The starting design was a nanobody directed at a histidine kinase from Chloroflexota, possibly a single domain of that protein.

Target sequence: MIANSPDSQPVNLKRKAVHAKDATILIVEDNPSNFVLMARMLAYMGVQRCEWKTSGWQVVEFADTLPQVYLILMDIRLPYEDGYAALKKLRDHPRLTDTMVVAVTAEASSEQMAKARAAGFDGFIGKPLDPDKFPDQISRLLRGEEVWELGTR

Starting nanobody sequence: QVQLVESGGGSVQAGGSLRLSCAASGSISSIRAMAWFRQAPGKGREGVAVISGSTSYGDAVKGRFTISQDNAKNTLYLQMNSLKPEDTAMYYCAAGPLRFGSENLGIPELYGYWGQGTQVTVSS

Modelled complex:
């Protein structure tokens, strides 16, 4: 181990960093306009592969068909199967248990964020998405950092 | 910085065939998906076929239309067989920076570059 100060630790990275051009990002979002907004911002940042599911139904099965999903941006209020149930299935899956899963939700309160953290999400971003902040939020996620932000709406 | 020019449209009888071409030029190395869209009068743009590593087709054209490309000529093709009067539309070539699966077929807002279109008219 390289010597460090006894009282300091490196930033605790949740996952290995990935270059935007190599990341597959899955967006689970039932509103097409919200999907398009996110997809266009991701493309601006150099992301080349973006997938879309419109519900929580069979999210795990769909994600397992892809070569390797790095990050899932998931609205936790989805029809049929909510994001918490989907997260539990992802964490039980041998290939997907370590995929970063970030809650993206209009129910952005400290209580909802604490619930998401306790459930095992790797981040939380409040809606409406802020185009001035979202690129930095995604950049941090691609570096393997967690993002926990309520937004200012 | 990407220019797309369609050709090959025209009038045919029902049951006939046409082949559309789309010549791409400019900064084409940034393109990850190419597609054909169509628009009939008074309707919105409808996704017809997408190539972005794999191919995907709209339900109305599956089995009759084939999308392909010639990378040496930077040209996208749409082979249209067994044409029906309801295939009558202006056909547009589109290109964009994202690869995506078949569930995203026909989302025009994801494409940044568009041709001016070529008319296909199918008479009964």
């Amino acid at each position: 181990m390289i010597a460090n100060s006894p009282d300091s630790q490196p930033v605790n990275l949740k996952r290995k960093a990935v270059h935007a051009k190599d990341a597959t990002i899955l967006i689970v979002e039932d509103n097409p306009s919200n999907f398009v907004l996110m997809a266009r911002m991701l493309a601006y940042m150099g992301v080349q592969r973006c997938e879309w599911k419109t519900s929580g139904w069979q999210v795990v099965e769909f994600a397992d068909t892809l070569p390797q999903v790095y990050l899932i941006l998931m609205d936790i209020r989805l029809p049929y199967e909510d994001g918490y149930a989907a997260l539990k299935k992802l964490r039980d899956h041998p290939r997907l248990t370590d995929t970063m899963v970030v809650a993206v939700t209009a129910e952005a309160s400290s209580e909802q964020m604490a619930k998401a953290r306790a459930a095992g999400f790797d981040g939380f971003i409040g809606k409406p998405l802020d185009p001035d902040k979202f690129p930095d939020q995604i950049s941090r996620l691609l570096r393997g950092e967690e993002v926990w932000e309520l937004g200012t709406r | 910085q990407v220019q797309l020019v369609e050709s090959g449209g025209g009038s045919v009888q029902a049951g006939g065939s046409l082949r559309l071409s789309c010549a791409a030029s400019g900064s084409i190395s940034s393109i990850r998906a190419m597609a054909w869209f169509r628009q009939a009068p008074g309707k919105g743009r409808e996704g017809v076929a997408v190539i972005s590593g794999s191919t995907s087709y709209g339900d109305a054209v599956k089995g009759r239309f084939t999308i392909s490309q010639d990378n040496a000529k930077n040209t996208l093709y749409l082979q249209m067989n067994s044409l029906k009067p309801e295939d009558t539309a202006m056909y547009y070539c589109a290109a964009g920076p994202l690869r995506f699966g078949s569930e995203n077929l026909g989302i025009p807002e994801l494409y940044g570059y568009w041709g001016q279109g070529t008319q296909v008219t199918v008479s009964s």

Residues are numbered sequentially along each chain, not by an antibody scheme. All structures and outcomes described here were computed, and none was measured.

The nanobody met the target almost entirely through CDR3. Binder L98 lay against target A39 and A43, in a helix, and neighbouring V47, Q48 and C50. The backbone of binder R99 hydrogen-bonded to the backbone of target Q48 and C50, and that of binder G101 to target E51. Further along the loop, binder N104 and I107 rested on target F35 and W52, binder E109 on target V36, and binder L110 on target F35. From CDR1, R32 hydrogen-bonded to target Q48. Each design below was made from, and compared with, the baseline, meaning the best design up to that point. Mutations always refer to the binder.

The first design carried R99E/G112D, both in CDR3. The side chain of R99 had lain against target R49, a like charge, while G112 had no steady contact. Predicted binding was stronger, and this design became the baseline. E99 kept the backbone hydrogen bonds and formed a salt bridge with target R49, and D112 formed one with target R40. Placing acids opposite these arginines probably explained the gain, although the share of each mutation could not be separated.

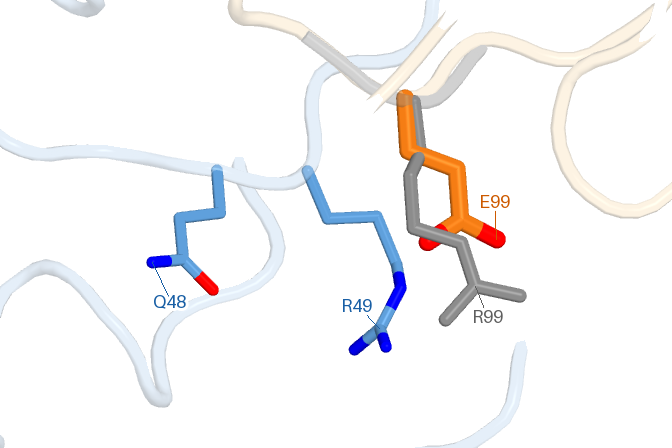
R99E beside target Q48 and R49, with the old side chain in gray, the new one in orange and target residues in blue. These views use one predicted model apiece and draw its polar contacts as dashes; the text goes by what most predictions agree on, which may be fewer bonds.

In E99N/F100L, a neutral amide replaced the glutamate paired with target R49, and leucine replaced a phenylalanine that only grazed target C50 and E51. The design ranked far worse. No reliable pose emerged, so its contacts could not be read. Asparagine cannot form a salt bridge, which may have mattered, but the leucine could also have been responsible.

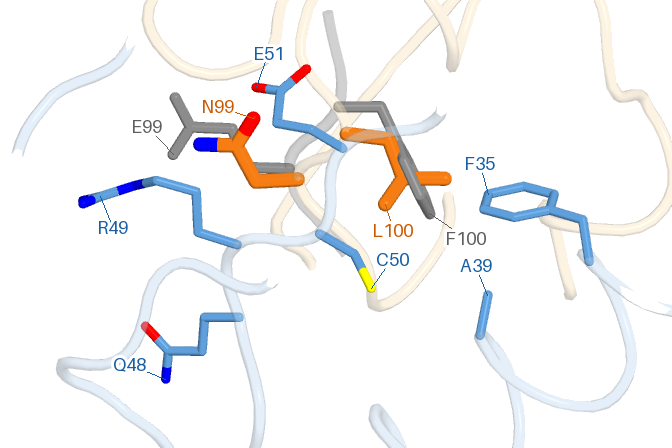
E99N/F100L with target F35, A39, Q48, R49, C50 and E51.

L98V/D112S shortened the leucine seated on target A39, A43, Q48 and C50 and removed the acid facing target R40. Predicted affinity decreased, and the nanobody could not be placed with confidence. Valine may have been too short to fill the largely nonpolar patch, and serine offered the arginine no charge. Either loss could have contributed.

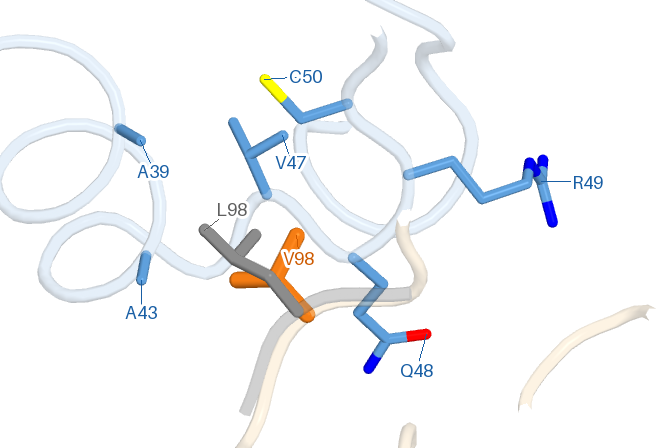
L98V with target A39, A43, V47, Q48, R49 and C50.

P97R/F100L altered a proline that touched target A43 in the baseline, together with the loosely engaged F100. This design ranked worse, and its binding mode was uncertain. Losing the proline may have loosened the loop, and arginine brought positive charge near target R40. However, F100L had now appeared in both this design and E99N/F100L, so it could not be excluded as a cause.

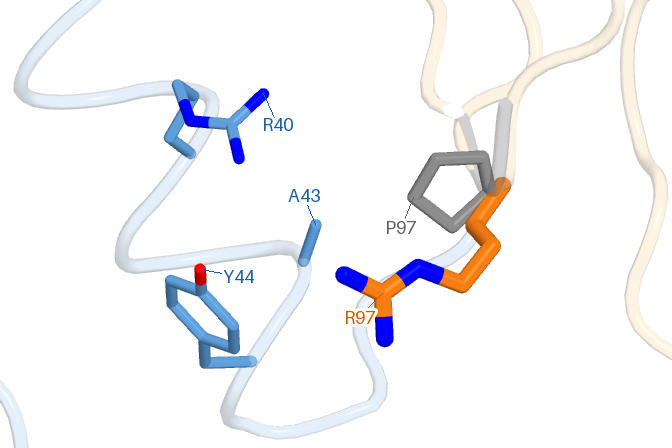
P97R with target R40, A43 and Y44.

The single mutation L110Q put a polar side chain where leucine had rested on target F35 and V36. Predicted binding was much weaker, with no dependable pose. Glutamine is not very different from leucine in size, so the likely cost was an amide set against a hydrophobic stretch of helix.

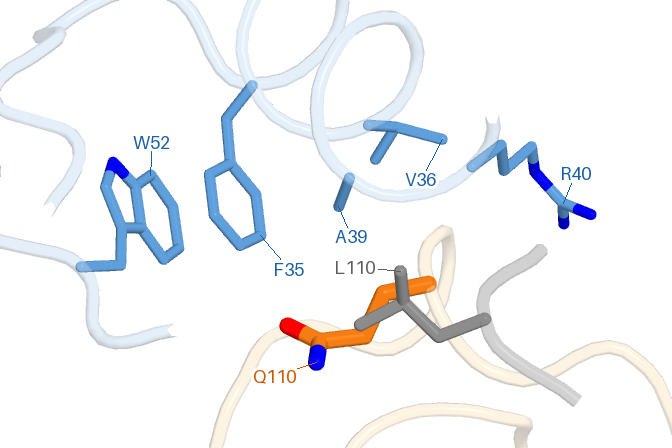
L110Q with target F35, V36, A39, R40 and W52.

G101H added a side chain at a position that had reached target E51 only through a backbone hydrogen bond. Predicted affinity increased greatly, and the mutation was carried forward. H101 retained the backbone bond, hydrogen-bonded to target E51 through its side chain as well, and lay against both E51 and target L66. Its neighbour, binder S102, gained hydrogen bonds to target E51 and to the backbone of target W52. The imidazole ring, which offers both a polar group and a flat surface, appeared to settle this segment of CDR3 along the target strand.

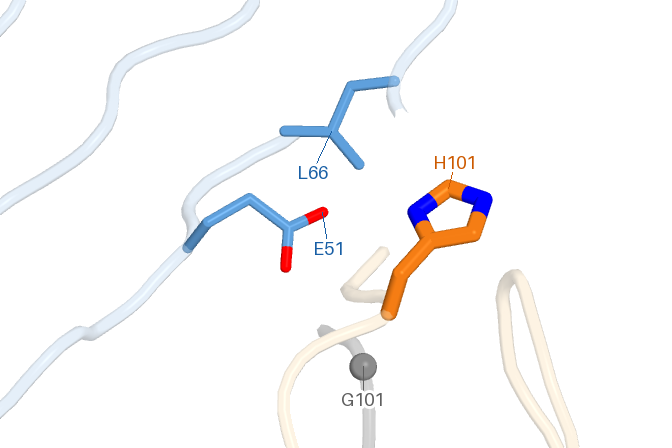
G101H with target E51 and L66.

F100M/E103D exchanged the phenylalanine at the edge of target C50 and E51 for methionine and shortened a glutamate that had no steady contact. The design ranked better and became the baseline. M100 lay against target F35, whereas D103 remained unengaged. The flexible methionine may have reached a hydrophobic surface that the rigid ring could not, but an effect of D103 on loop shape was also possible.

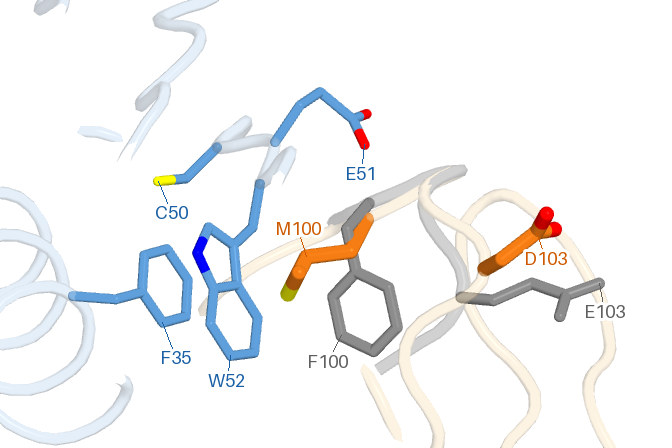
F100M/E103D with target F35, C50, E51 and W52.

H101G restored the original glycine, removing the ring that contacted target E51 and L66. This reversion ranked far worse. At that position only the backbone hydrogen bond to target E51 remained. The histidine side chain had thus proved important in the predictions both when added and when taken away.

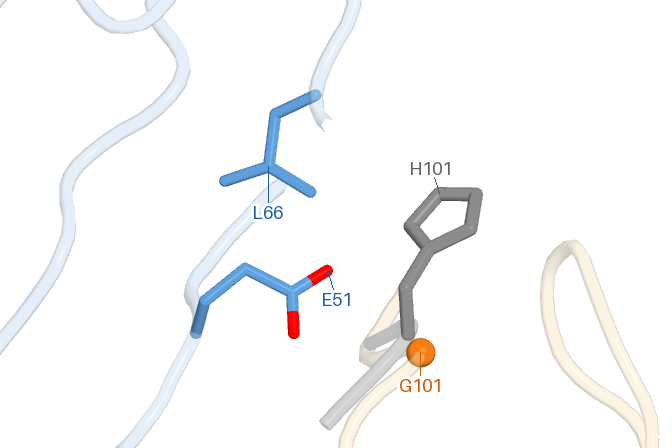
H101G with target E51 and L66.

R32S/L110Y trimmed the CDR1 arginine that bonded to target Q48 and enlarged the leucine on target F35. Predicted affinity decreased sharply, and no convincing pose was found. Serine was probably too short to reach target Q48, and tyrosine may have been too bulky or polar for the leucine's place. The design did not distinguish between these explanations.

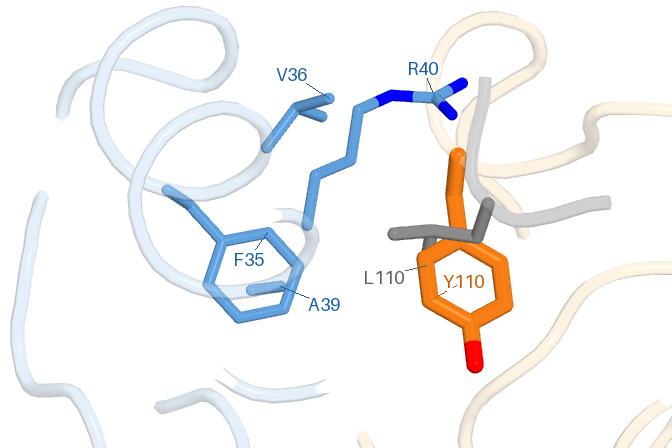
L110Y with target F35, V36, A39 and R40.

In the baseline, binder S102 hydrogen-bonded to target E51 and the backbone of W52 and sat against target W52 and F62, while binder D112 paired with target R40. Both were changed in S102T/D112S. Predicted binding was weaker. T102 kept only the backbone bond to target E51, and S112 made no steady contact. The added methyl group may have displaced the hydroxyl from a tight site, but the salt bridge was lost at the same time, so neither mutation could be singled out.

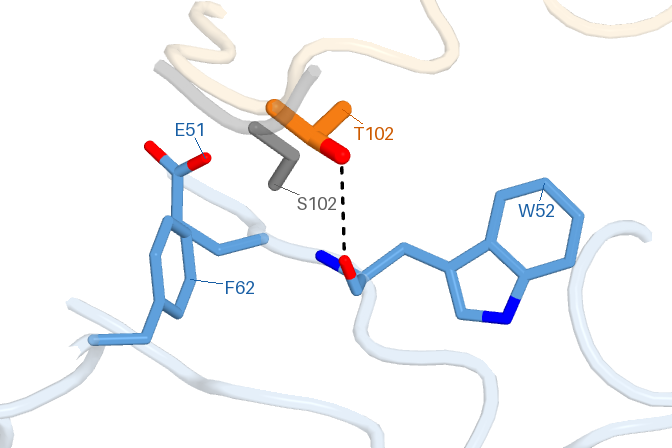
S102T with target E51, W52 and F62.

S102R replaced the same serine, tucked among target E51, W52 and F62, with a long, positively charged residue. The design ranked worse. R102 kept the backbone bond to target E51, touched target F62 and hydrogen-bonded to target T65, but the serine's side-chain bond to E51 and its contacts with W52 were gone. Binder H101 shifted from target L66 to P67. Binder P97 regained contact with target A43, and binder E99 its salt bridge with target R49, both of which had lapsed in the baseline. These gains evidently did not compensate, suggesting that the site suited a small hydroxyl side chain.

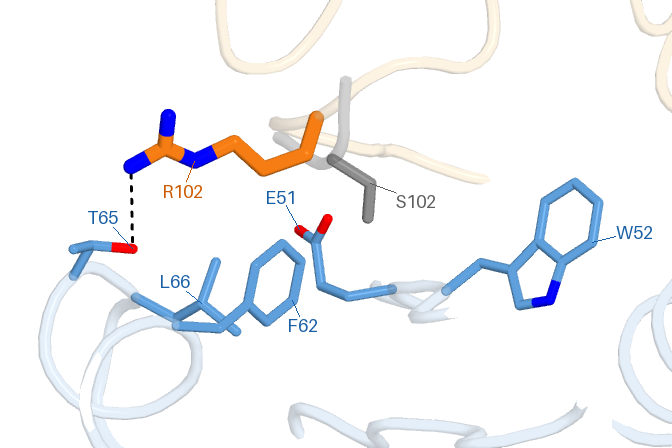
S102R with target E51, W52, F62, T65 and L66.

R32K substituted lysine for the arginine that lay against target Q48 and hydrogen-bonded to it. Predicted affinity was essentially unchanged, and the baseline kept its arginine. K32 still lay against target Q48 but made no hydrogen bond. That bond therefore seemed dispensable, at least with another long, basic side chain in place.

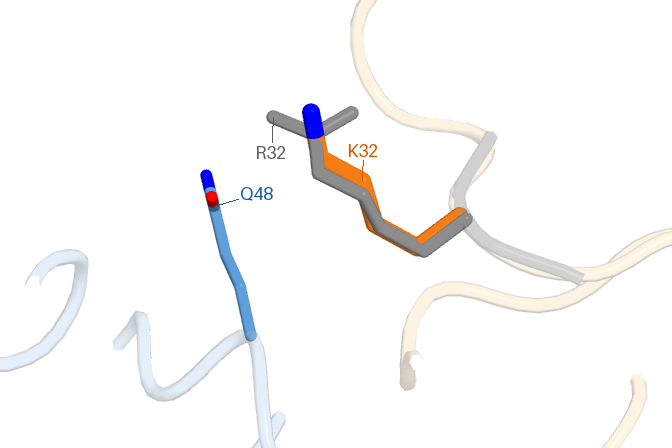
R32K with target Q48.

R32K/L98R combined that lysine, opposite target Q48, with an arginine in place of the leucine on target A39, A43, Q48 and C50. Predicted binding was far weaker, and the pose was unresolved. Because R32K alone had made little difference, L98R was the likely cause. It would have pushed a large charged group into a mostly nonpolar site flanked by target R40 and R49.

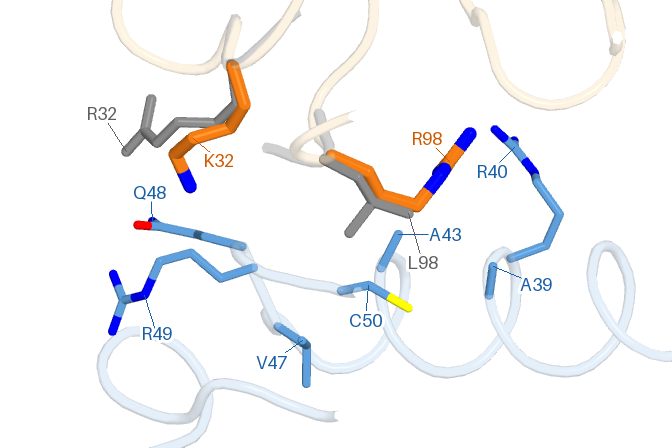
L98R and R32K, laid onto the baseline pose, with target A39, R40, A43, V47, Q48, R49 and C50.

R32W introduced a large aromatic residue in place of the arginine bonded to target Q48. It ranked much worse. Like lysine, tryptophan lay against target Q48 without a hydrogen bond, so the contacts did not explain the difference. The position may have needed a positive charge or a slender, flexible side chain.

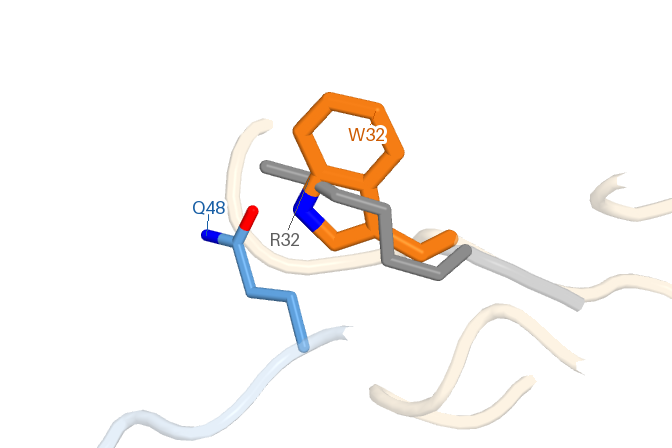
R32W with target Q48.

L98Y/N104W placed aromatic residues at the leucine on target A39, A43, Q48 and C50 and at an asparagine that no longer had a steady contact. Predicted affinity decreased markedly, and no pose could be trusted. Tyrosine may have overfilled the leucine's site, consistent with the other losses involving position 98, though the tryptophan could also have disturbed the loop.

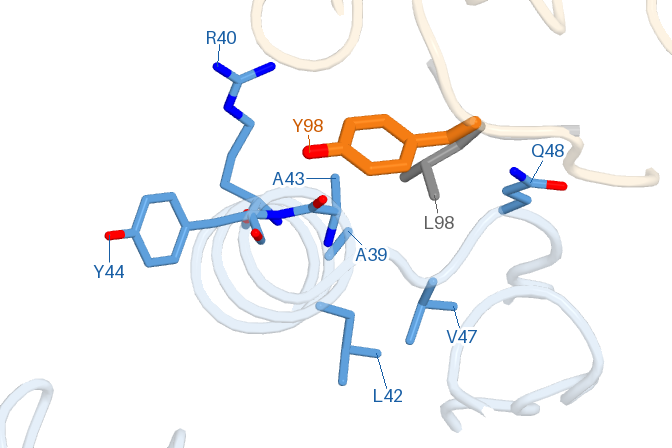
L98Y, laid onto the baseline pose, with target A39, R40, L42, A43, Y44, V47 and Q48.

The best design overall carried R99E/F100M/G101H/E103D/G112D. It ranked far better than the starting nanobody, and its interface was predicted with confidence.

Final nanobody sequence: QVQLVESGGGSVQAGGSLRLSCAASGSISSIRAMAWFRQAPGKGREGVAVISGSTSYGDAVKGRFTISQDNAKNTLYLQMNSLKPEDTAMYYCAAGPLEMHSDNLGIPELYDYWGQGTQVTVSS

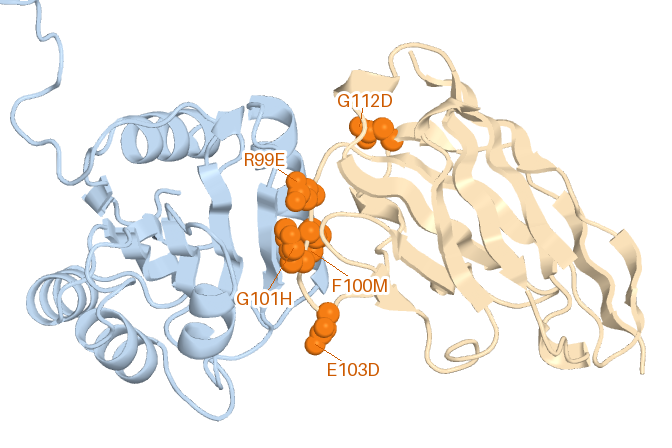
The final complex, with the target in pale blue, the binder in pale orange and side chains that differ from the start as orange spheres.

Against this target, the predictions favored a CDR3 that ran along target Q48 to W52 through backbone hydrogen bonds while covering the nonpolar helix face at target F35, V36, A39 and A43. The clearest gain came from histidine at binder position 101, against target E51 and L66, with a small serine at 102 bonding to target E51 and W52. Leucine was preferred at binder positions 98 and 110, with M100 also on target F35, I107 on target W52 and E109 on target V36. Acids at binder positions 99 and 112, facing target R49 and R40, were favored as a pair, although only the salt bridge to R40 persisted in the final model. Binder position 32, beside target Q48, accepted arginine or lysine.

The predictions argued against glycine at 101, arginine at 102, glutamine at 110, tryptophan at 32 and, most likely, arginine at 98. Shrinking or enlarging L98, enlarging L110, replacing P97, removing either acid and using leucine at 100 also accompanied weaker predicted binding, but only alongside other mutations, so those cautions were less certain.